Fitting a nanobody to the strands and loops of a Citricoccus protein

How does a binder grip a surface where greasy side chains lie among polar groups and exposed backbone? Covering the former releases ordered water, while burying the latter is costly unless they find new partners. That was the problem posed by this site on a cytoplasmic protein from Citricoccus. Every complex described here was modeled, and every binding outcome is a prediction, with nothing measured.

The target sequence was: MSQDPTETDGDLYATIFENEKVRVLEYRDTPGTRTHKHHHGDSLMVTLSDFQREITVAGSTRPVPLAANQVQWLPAQDHVGHNVGTTDTHVLFVELK

The starting nanobody was: QVQLVESGGGLVQAGGSLRLSCAASGRIDSKGFMGWFRQAPGKEREFVAAILWSSGSAYYADSVKGRFTISRDNAKNTVYLQMNSLKPEDTAVYYCAAIEHKIGSDVFDIDYYWGQGTQVTVSS

Predicted complex (target, then binder):
């Protein structure tokens, strides 16, 4: 049902590594960017820039402000992302298979 | 663990300026943010501005961009909000916040530590 981010937002998500254990997506956007709704599996989110985002899951919007060089868990979910800050988003998602 | 004390609120005419201060006692996470939220009567608390403690990178709500400036002094454990061109709709209780992610938590597990608030009233 839920669509893969490389299909829904292929201009923002790129696969940069994949094997039988993990897939690594690189995500880049600019202030004001809003994604389509897409599905993430369980992943580690590795930040490469400072940013402030809002993430909407099932109609509920939550802030996600993060510094660069952070590693945070992203549980599996369908969501829409929105860059509400003044900096570009640059993130790696290390998806677990 | 961190205690936050706001000051600098008051009554001001529309078009005027105020500077809020927030002094933190205790540790501030270097990877965390300090910021300001506000709550008008009958409304939900809303984001105003935040600053990344380590770098000083600042973020603003659309409603205050160009009018408010957040800054910090790491040595004094203090964050400031310079509010210019104030409007009656800026009237609210302003809350200082420390904003942190726990190590090993998910992206949505954000700890907020709140001050007691300082009233800002903008008269026409």
């Amino acid at each position: 049902m839920s669509q893969d981010p490389t299909e829904t937002d292929g201009d923002l998500y790129a696969t940069i590594f994949e094997n039988e254990k993990v897939r690594v997506l690189e995500y880049r956007d600019t202030p004001g960017t809003r994604t389509h709704k897409h599905h993430h599996g369980d992943s580690l989110m590795v930040t490469l820039s400072d940013f402030q985002r809002e993430i909407t899951v099932a109609g509920s919007t939550r802030p996600v402000p993060l510094a660069a060089n952070q590693v945070q868990w992203l549980p599996a979910q369908d969501h829409v992302g929105h860059n509400v800050g003044t900096t570009d988003t640059h993130v790696l998602f290390v998806e677990l298979k | 663990q961190v205690q936050l004390v706001e000051s600098g609120g008051g009554l001001v005419q529309a078009g005027g300026s105020l500077r809020l201060s927030c002094a933190a006692s205790g540790r501030i996470d270097s990877k965390g943010f300090m910021g300001w939220f506000r709550q008008a009567p009958g409304k939900e608390r809303e984001f105003v501005a935040a600053i990344l403690w380590s770098s000083g990178s600042a973020y603003y709500a659309d409603s205050v961009k160009g009018r408010f400036t957040i800054s910090r002094d790491n040595a004094k454990n203090t964050v400031y909000l310079q509010m210019n061109s104030l409007k009656p709709e800026d009237t609210a209780v302003y809350y200082c916040a420390a904003i942190e992610h726990k190590i090993g938590s998910d992206v949505f597990d954000i700890d907020y530590y709140w001050g007691q608030g300082t009233q800002v009233t903008v008269s026409s």

Numbering runs sequentially along each chain, not by an antibody scheme. At the outset, the binder's CDR1 lay against target P65, L66 and Q70, CDR2 reached Q52, A67 and G85, and CDR3 paired with the backbone of W73. Each design was made from the best one so far, which I will call the reference, and compared with it.

The first design carried F108N + Y112F, both in CDR3. F108 had rested against target I55, R62, V64 and Q77, while Y112 only grazed P63. The pair yielded a far looser predicted binder, with no reliable placement on the target. A small amide probably could not replace a ring on that partly greasy patch, though the two changes were not separated.

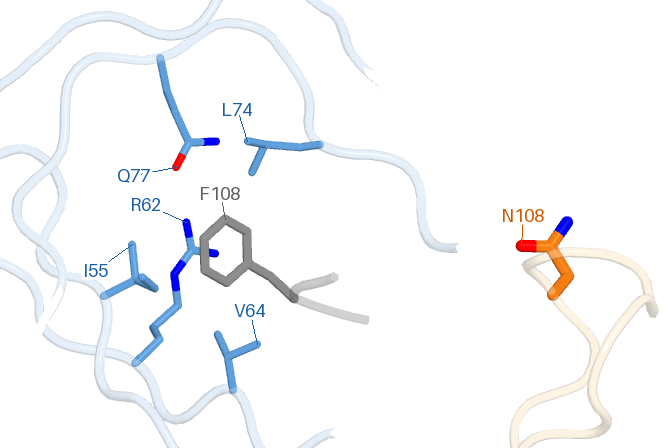
F108N laid onto the earlier pose near target I55, R62 and V64, with the old side chain gray, the new one orange and target residues blue. In every panel, a dashed line is a polar contact in that particular model; the discussion ignores those that don't recur across predictions.

Next came K31T + D106L + V107Y. In CDR1, K31 had touched target Q70. In CDR3, D106 lay against W73 and P75, and V107 contacted M45 and Q72 while pairing with the W73 backbone. This combination was likely very detrimental to binding. No dependable pose emerged, so crowding by the tyrosine remained only a guess.

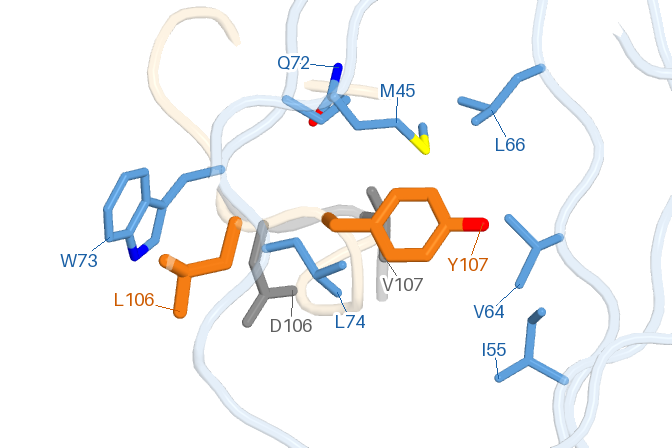
V107Y and D106L near target M45, V64, Q72 and W73.

Then we had S55R + D106N. S55, in CDR2, had barely reached target D50, and D106 sat against W73 and P75. Think of this as a predicted upgrade to binding. R55 formed a salt bridge with D50, while N106 kept the P75 contact. The new charge pair was the likeliest explanation, although removing the aspartate's charge may also have helped. This design became the reference.

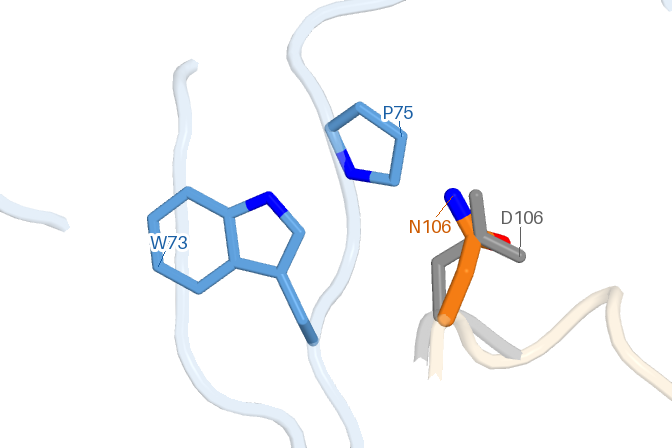
D106N beside target W73 and P75.

H101F + F108Q changed two CDR3 rings. H101 had hydrogen-bonded to the backbone of target P65 and leaned on L66 and Q72, while F108 covered the patch around I55 and V64. From what the model said, the pair likely diminished binding greatly, and it left no trustworthy pose. Phenylalanine cannot make histidine's hydrogen bond, and glutamine offers less nonpolar surface, so either change could have been responsible.

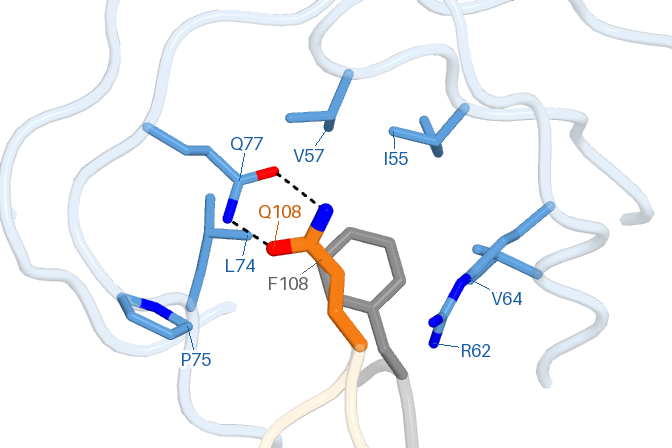
F108Q near target I55, R62, V64 and Q77.

The following design was M34I + Y59W + S105Q. M34, in CDR1, had no steady target contact. Y59, in CDR2, lay on target Q52 and G85, and S105, in CDR3, hydrogen-bonded to Q72 and the W73 backbone. Compared with the reference, this binder showed a gain in predicted affinity. W59 spanned Q52 and P65, and binder K31 picked up A67. I34 still made no steady contact, and Q105 only brushed Q72 and W73. A broad indole against proline was a plausible source of the gain, though it was not isolated. All three changes joined the reference.

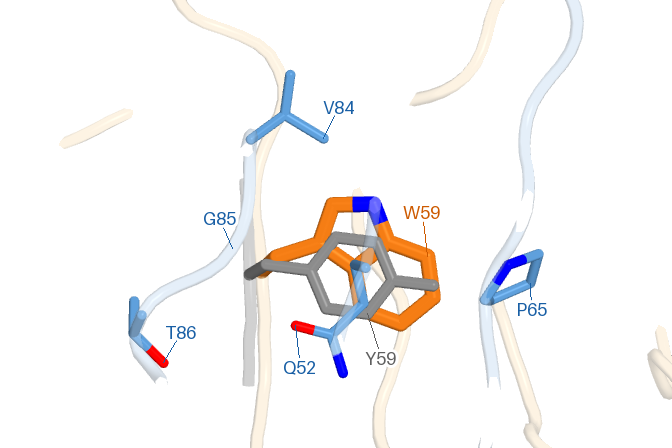
Y59W among target Q52, P65, V84 and G85.

K31A + F33I fell within CDR1. K31 now touched target A67 and Q70 and hydrogen-bonded to the A68 backbone, while F33 lay across P65 and L66. These changes yielded a much looser binder in the prediction. A31 retained only Q70, and I33 only P65. The smaller side chains apparently covered too little of this stretch.

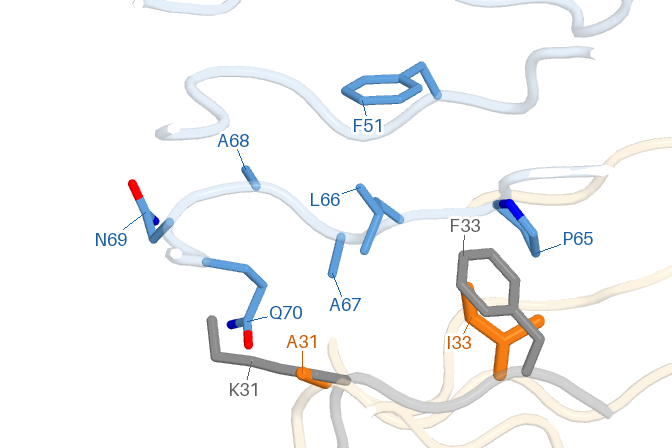
F33I and K31A along target P65, L66, A67 and Q70.

With V107W + F108E we returned to CDR3, where V107 contacted target M45, V64 and Q72, and F108 covered I55, R62, V64 and Q77. The pair was likely to be strongly detrimental to binding. W107 kept the backbone pairing and spread onto I55, L74 and Q77, but E108 touched only R62, and binder N106 lost W73. The added bulk seemingly could not make up for putting a charge where the phenyl ring had been.

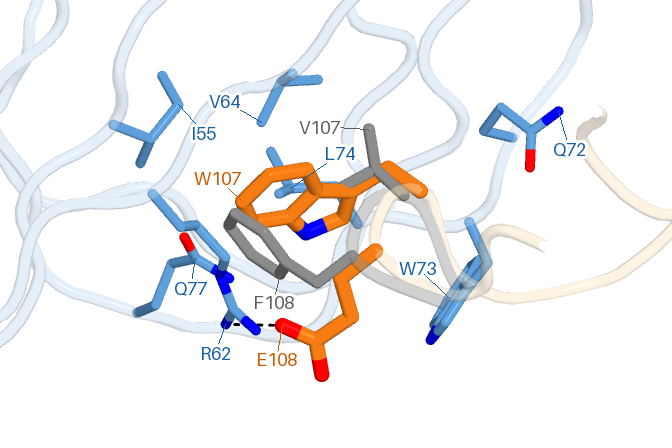
V107W and F108E near target I55, R62, V64 and L74.

K31E + V107N replaced the lysine beside target A67, A68 and Q70, and the valine against M45, V64 and Q72. Think of it as a computed downgrade to binding. E31 held only A67. N107 kept the W73 pairing and hydrogen-bonded to R62 and Q77, but left the valine's partners, and binder F108 shifted onto M45 and off Q77. The new polar bonds may not have repaid the disturbed packing and the lysine's lost contacts.

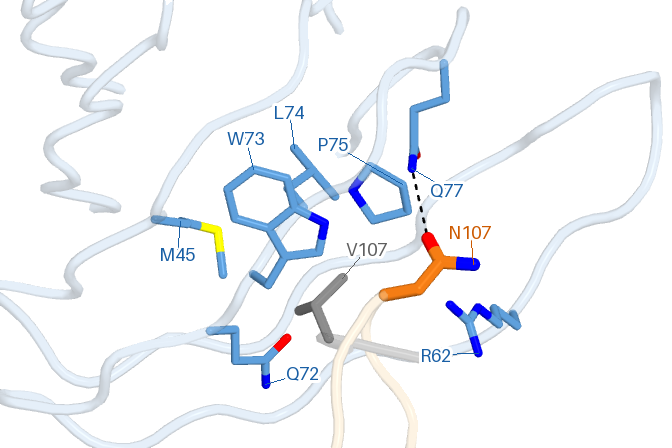
V107N near target M45, R62, W73 and Q77.

F33D + W59H + K102N spanned all three CDRs. F33 had covered target P65 and L66, W59 lay on Q52 and P65, and K102 only skimmed Q72. According to the model, the changes likely diminished binding severely. With no credible pose to inspect, I could only infer that too much aromatic cover had been taken from P65.

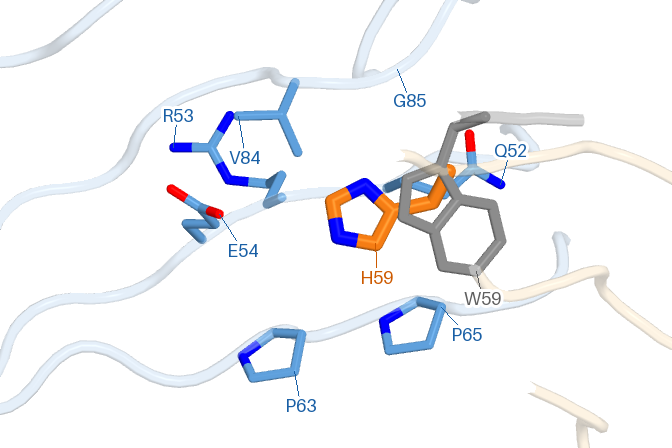
W59H near target Q52, P65 and V84.

W59T + I110Y altered the tryptophan on target Q52 and P65, and a CDR3 isoleucine at the fringe of P63 and P65. This binder showed a loss of predicted affinity against the reference. T59 hydrogen-bonded to Q52 but left P65. Y110 lay on P65 and bonded to its backbone, while binder H101 traded that bond for one to Q72. Binder L52 also lost A67. The indole's broad surface was perhaps worth more than these rearranged bonds.

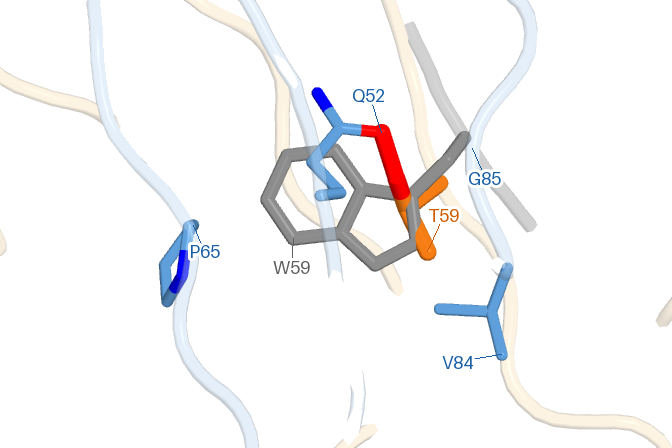
W59T beside target Q52, P65, V84 and G85.

In F33L + L52R + N106G, the old phenylalanine had lain on target P65 and L66, the CDR2 leucine on D50 and A67, and the asparagine on W73 and P75. The set yielded a far looser modeled binder, without a convincing pose. An arginine near D50 might seem attractive, but three established contacts changed at once, and the cause could not be assigned.

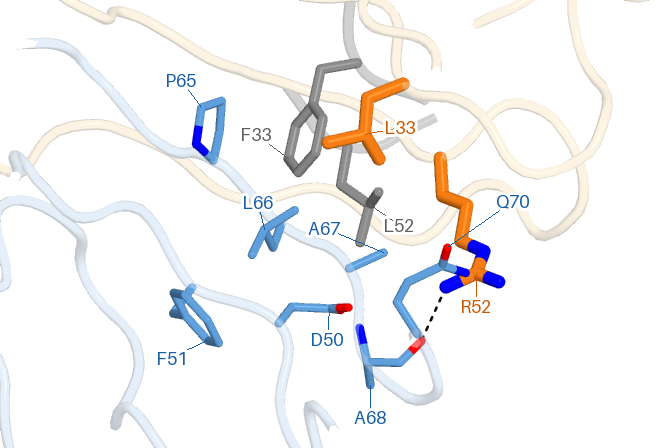
F33L and L52R near target D50, P65, L66 and A67.

L52V + I99V + H101N shortened three side chains. L52 had touched target D50 and A67, I99 in CDR3 grazed P65, and H101 contacted L66, Q72 and the P65 backbone. The combination was likely highly detrimental to binding. No pose was well supported, possibly because the shorter residues no longer reached their partners.

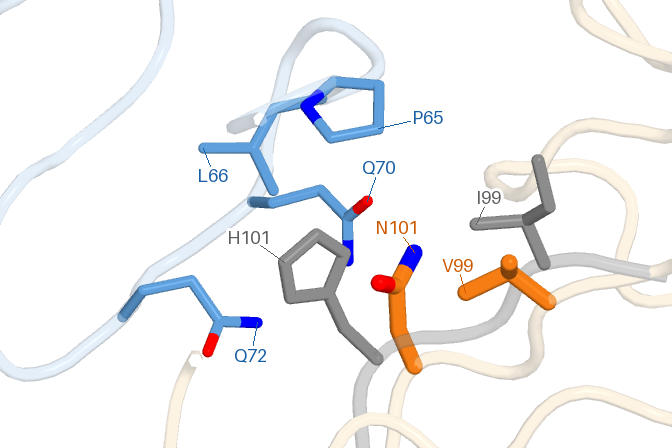
H101N and I99V laid onto the earlier pose near target P65, L66 and Q72.

L52V + K102I + N106D changed the same leucine, the lysine at the edge of target Q72, and the asparagine on W73 and P75. Think of this as a large predicted downgrade. Again the binder found no secure placement. Aspartate had been workable at 106 in the starting design, which cast some suspicion on the recurring L52V, although that change was never tried alone.

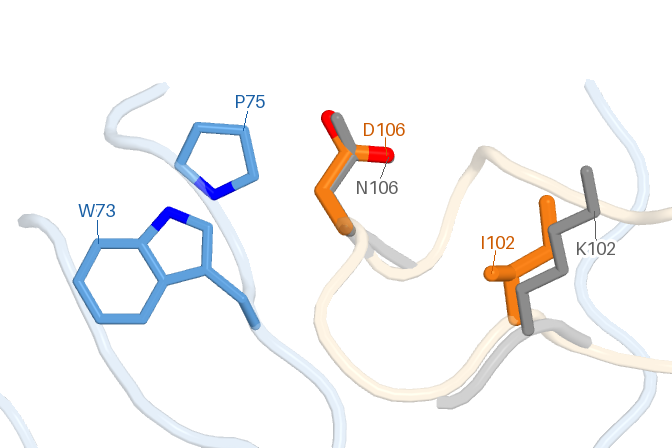
N106D and K102I, with target W73 and P75.

K31P + F33Y revisited the CDR1 residues along target P65 through A68 and Q70. From what the model said, the pair likely diminished binding. P31 kept A67 and Q70 but lost the bond to A68. Y33 stayed on P65 and L66, adding hydrogen bonds to Q52 and the backbones of F51 and L66, while binder N106 lost W73. Those richer contacts did not explain the result; proline may have constrained the loop unfavorably.

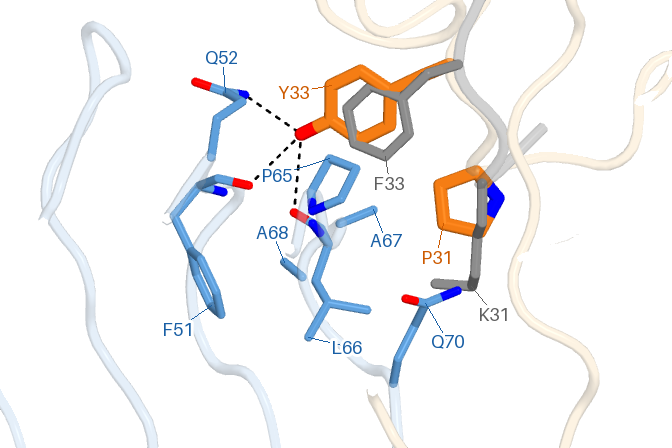
F33Y and K31P near target F51, Q52, L66 and A68.

F33H + I110L replaced the ring on target P65 and L66, and the isoleucine that scarcely reached P63 and P65. Relative to the reference, this binder showed a gain in computed affinity. H33 kept both partners and hydrogen-bonded to Q52, as did binder S57, although binder A58 lost a backbone bond to T86. L110 settled onto P63 and P65. Tyrosine at 33 had also bonded to Q52, so the leucine's fit or the retained K31 may have mattered too. Both changes entered the reference.

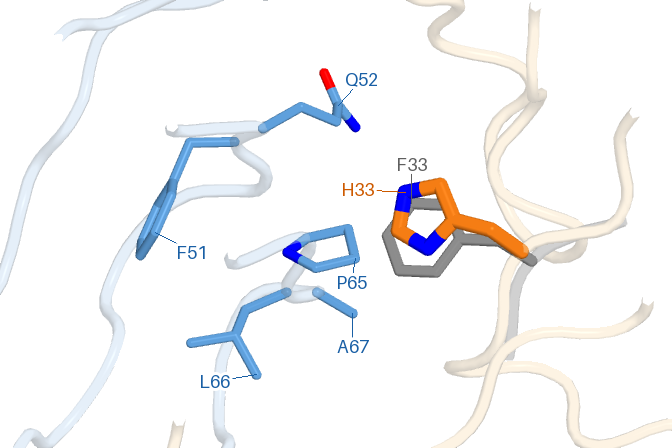
F33H beside target Q52, P65 and L66.

H101G + V107T altered the histidine against target L66 and Q72, and the valine against M45, V64 and Q72. The pair yielded a much looser predicted binder. G101 hardly touched the target. T107 kept M45, reached L74 and added a bond to the W73 backbone, but lost V64 and Q72. Binder H33, L52 and S57 also shed contacts, suggesting that CDR3 packing helped seat the other loops.

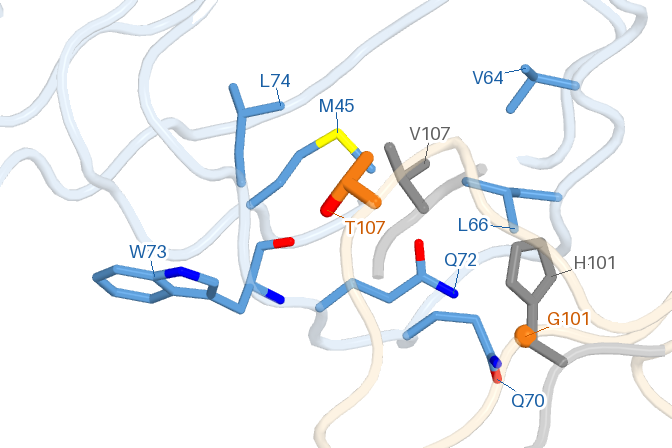
V107T and H101G near target M45, V64, L66 and Q72.

The best design overall therefore carried F33H + M34I + S55R + Y59W + S105Q + D106N + I110L. It was predicted to bind far better than the start, with moderate confidence in its modeled interface.

Its sequence was: QVQLVESGGGLVQAGGSLRLSCAASGRIDSKGHIGWFRQAPGKEREFVAAILWSRGSAWYADSVKGRFTISRDNAKNTVYLQMNSLKPEDTAVYYCAAIEHKIGQNVFDLDYYWGQGTQVTVSS

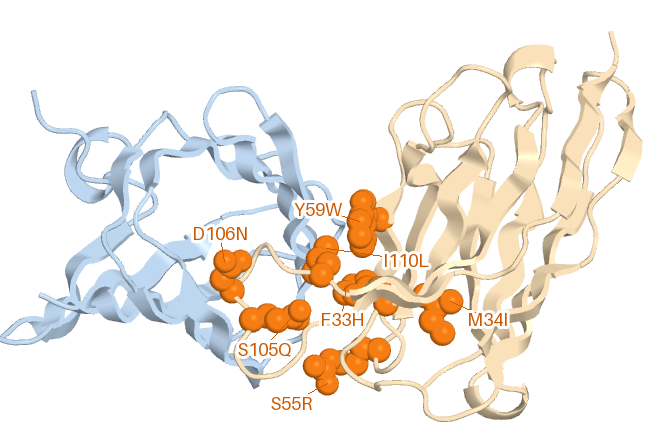
The final complex, with the target pale blue, the binder pale orange and side chains differing from the start as orange spheres.

So what did this target want? The predictions favored a compact nonpolar valine at binder position 107, against target M45 and V64 with its backbone paired to W73, and a phenylalanine at 108 over I55, V64 and L74. They favored surrounding target P65 with histidine at 33, tryptophan at 59 and leucine at 110, while keeping histidine at 101 against L66 and Q72. Around that core, they favored lysine at 31 and leucine at 52 by target A67, arginine at 55 paired with D50, and asparagine at 106 on P75.

Because changes always came in groups, each preference remains an inference. Still, the predictions argued against polar replacements at 107 or 108, against giving up the rings at 33, 59 or 101, and against shortening 31 or 52. They favored new hydrogen bonds and charge pairs only where the nonpolar packing beside them survived.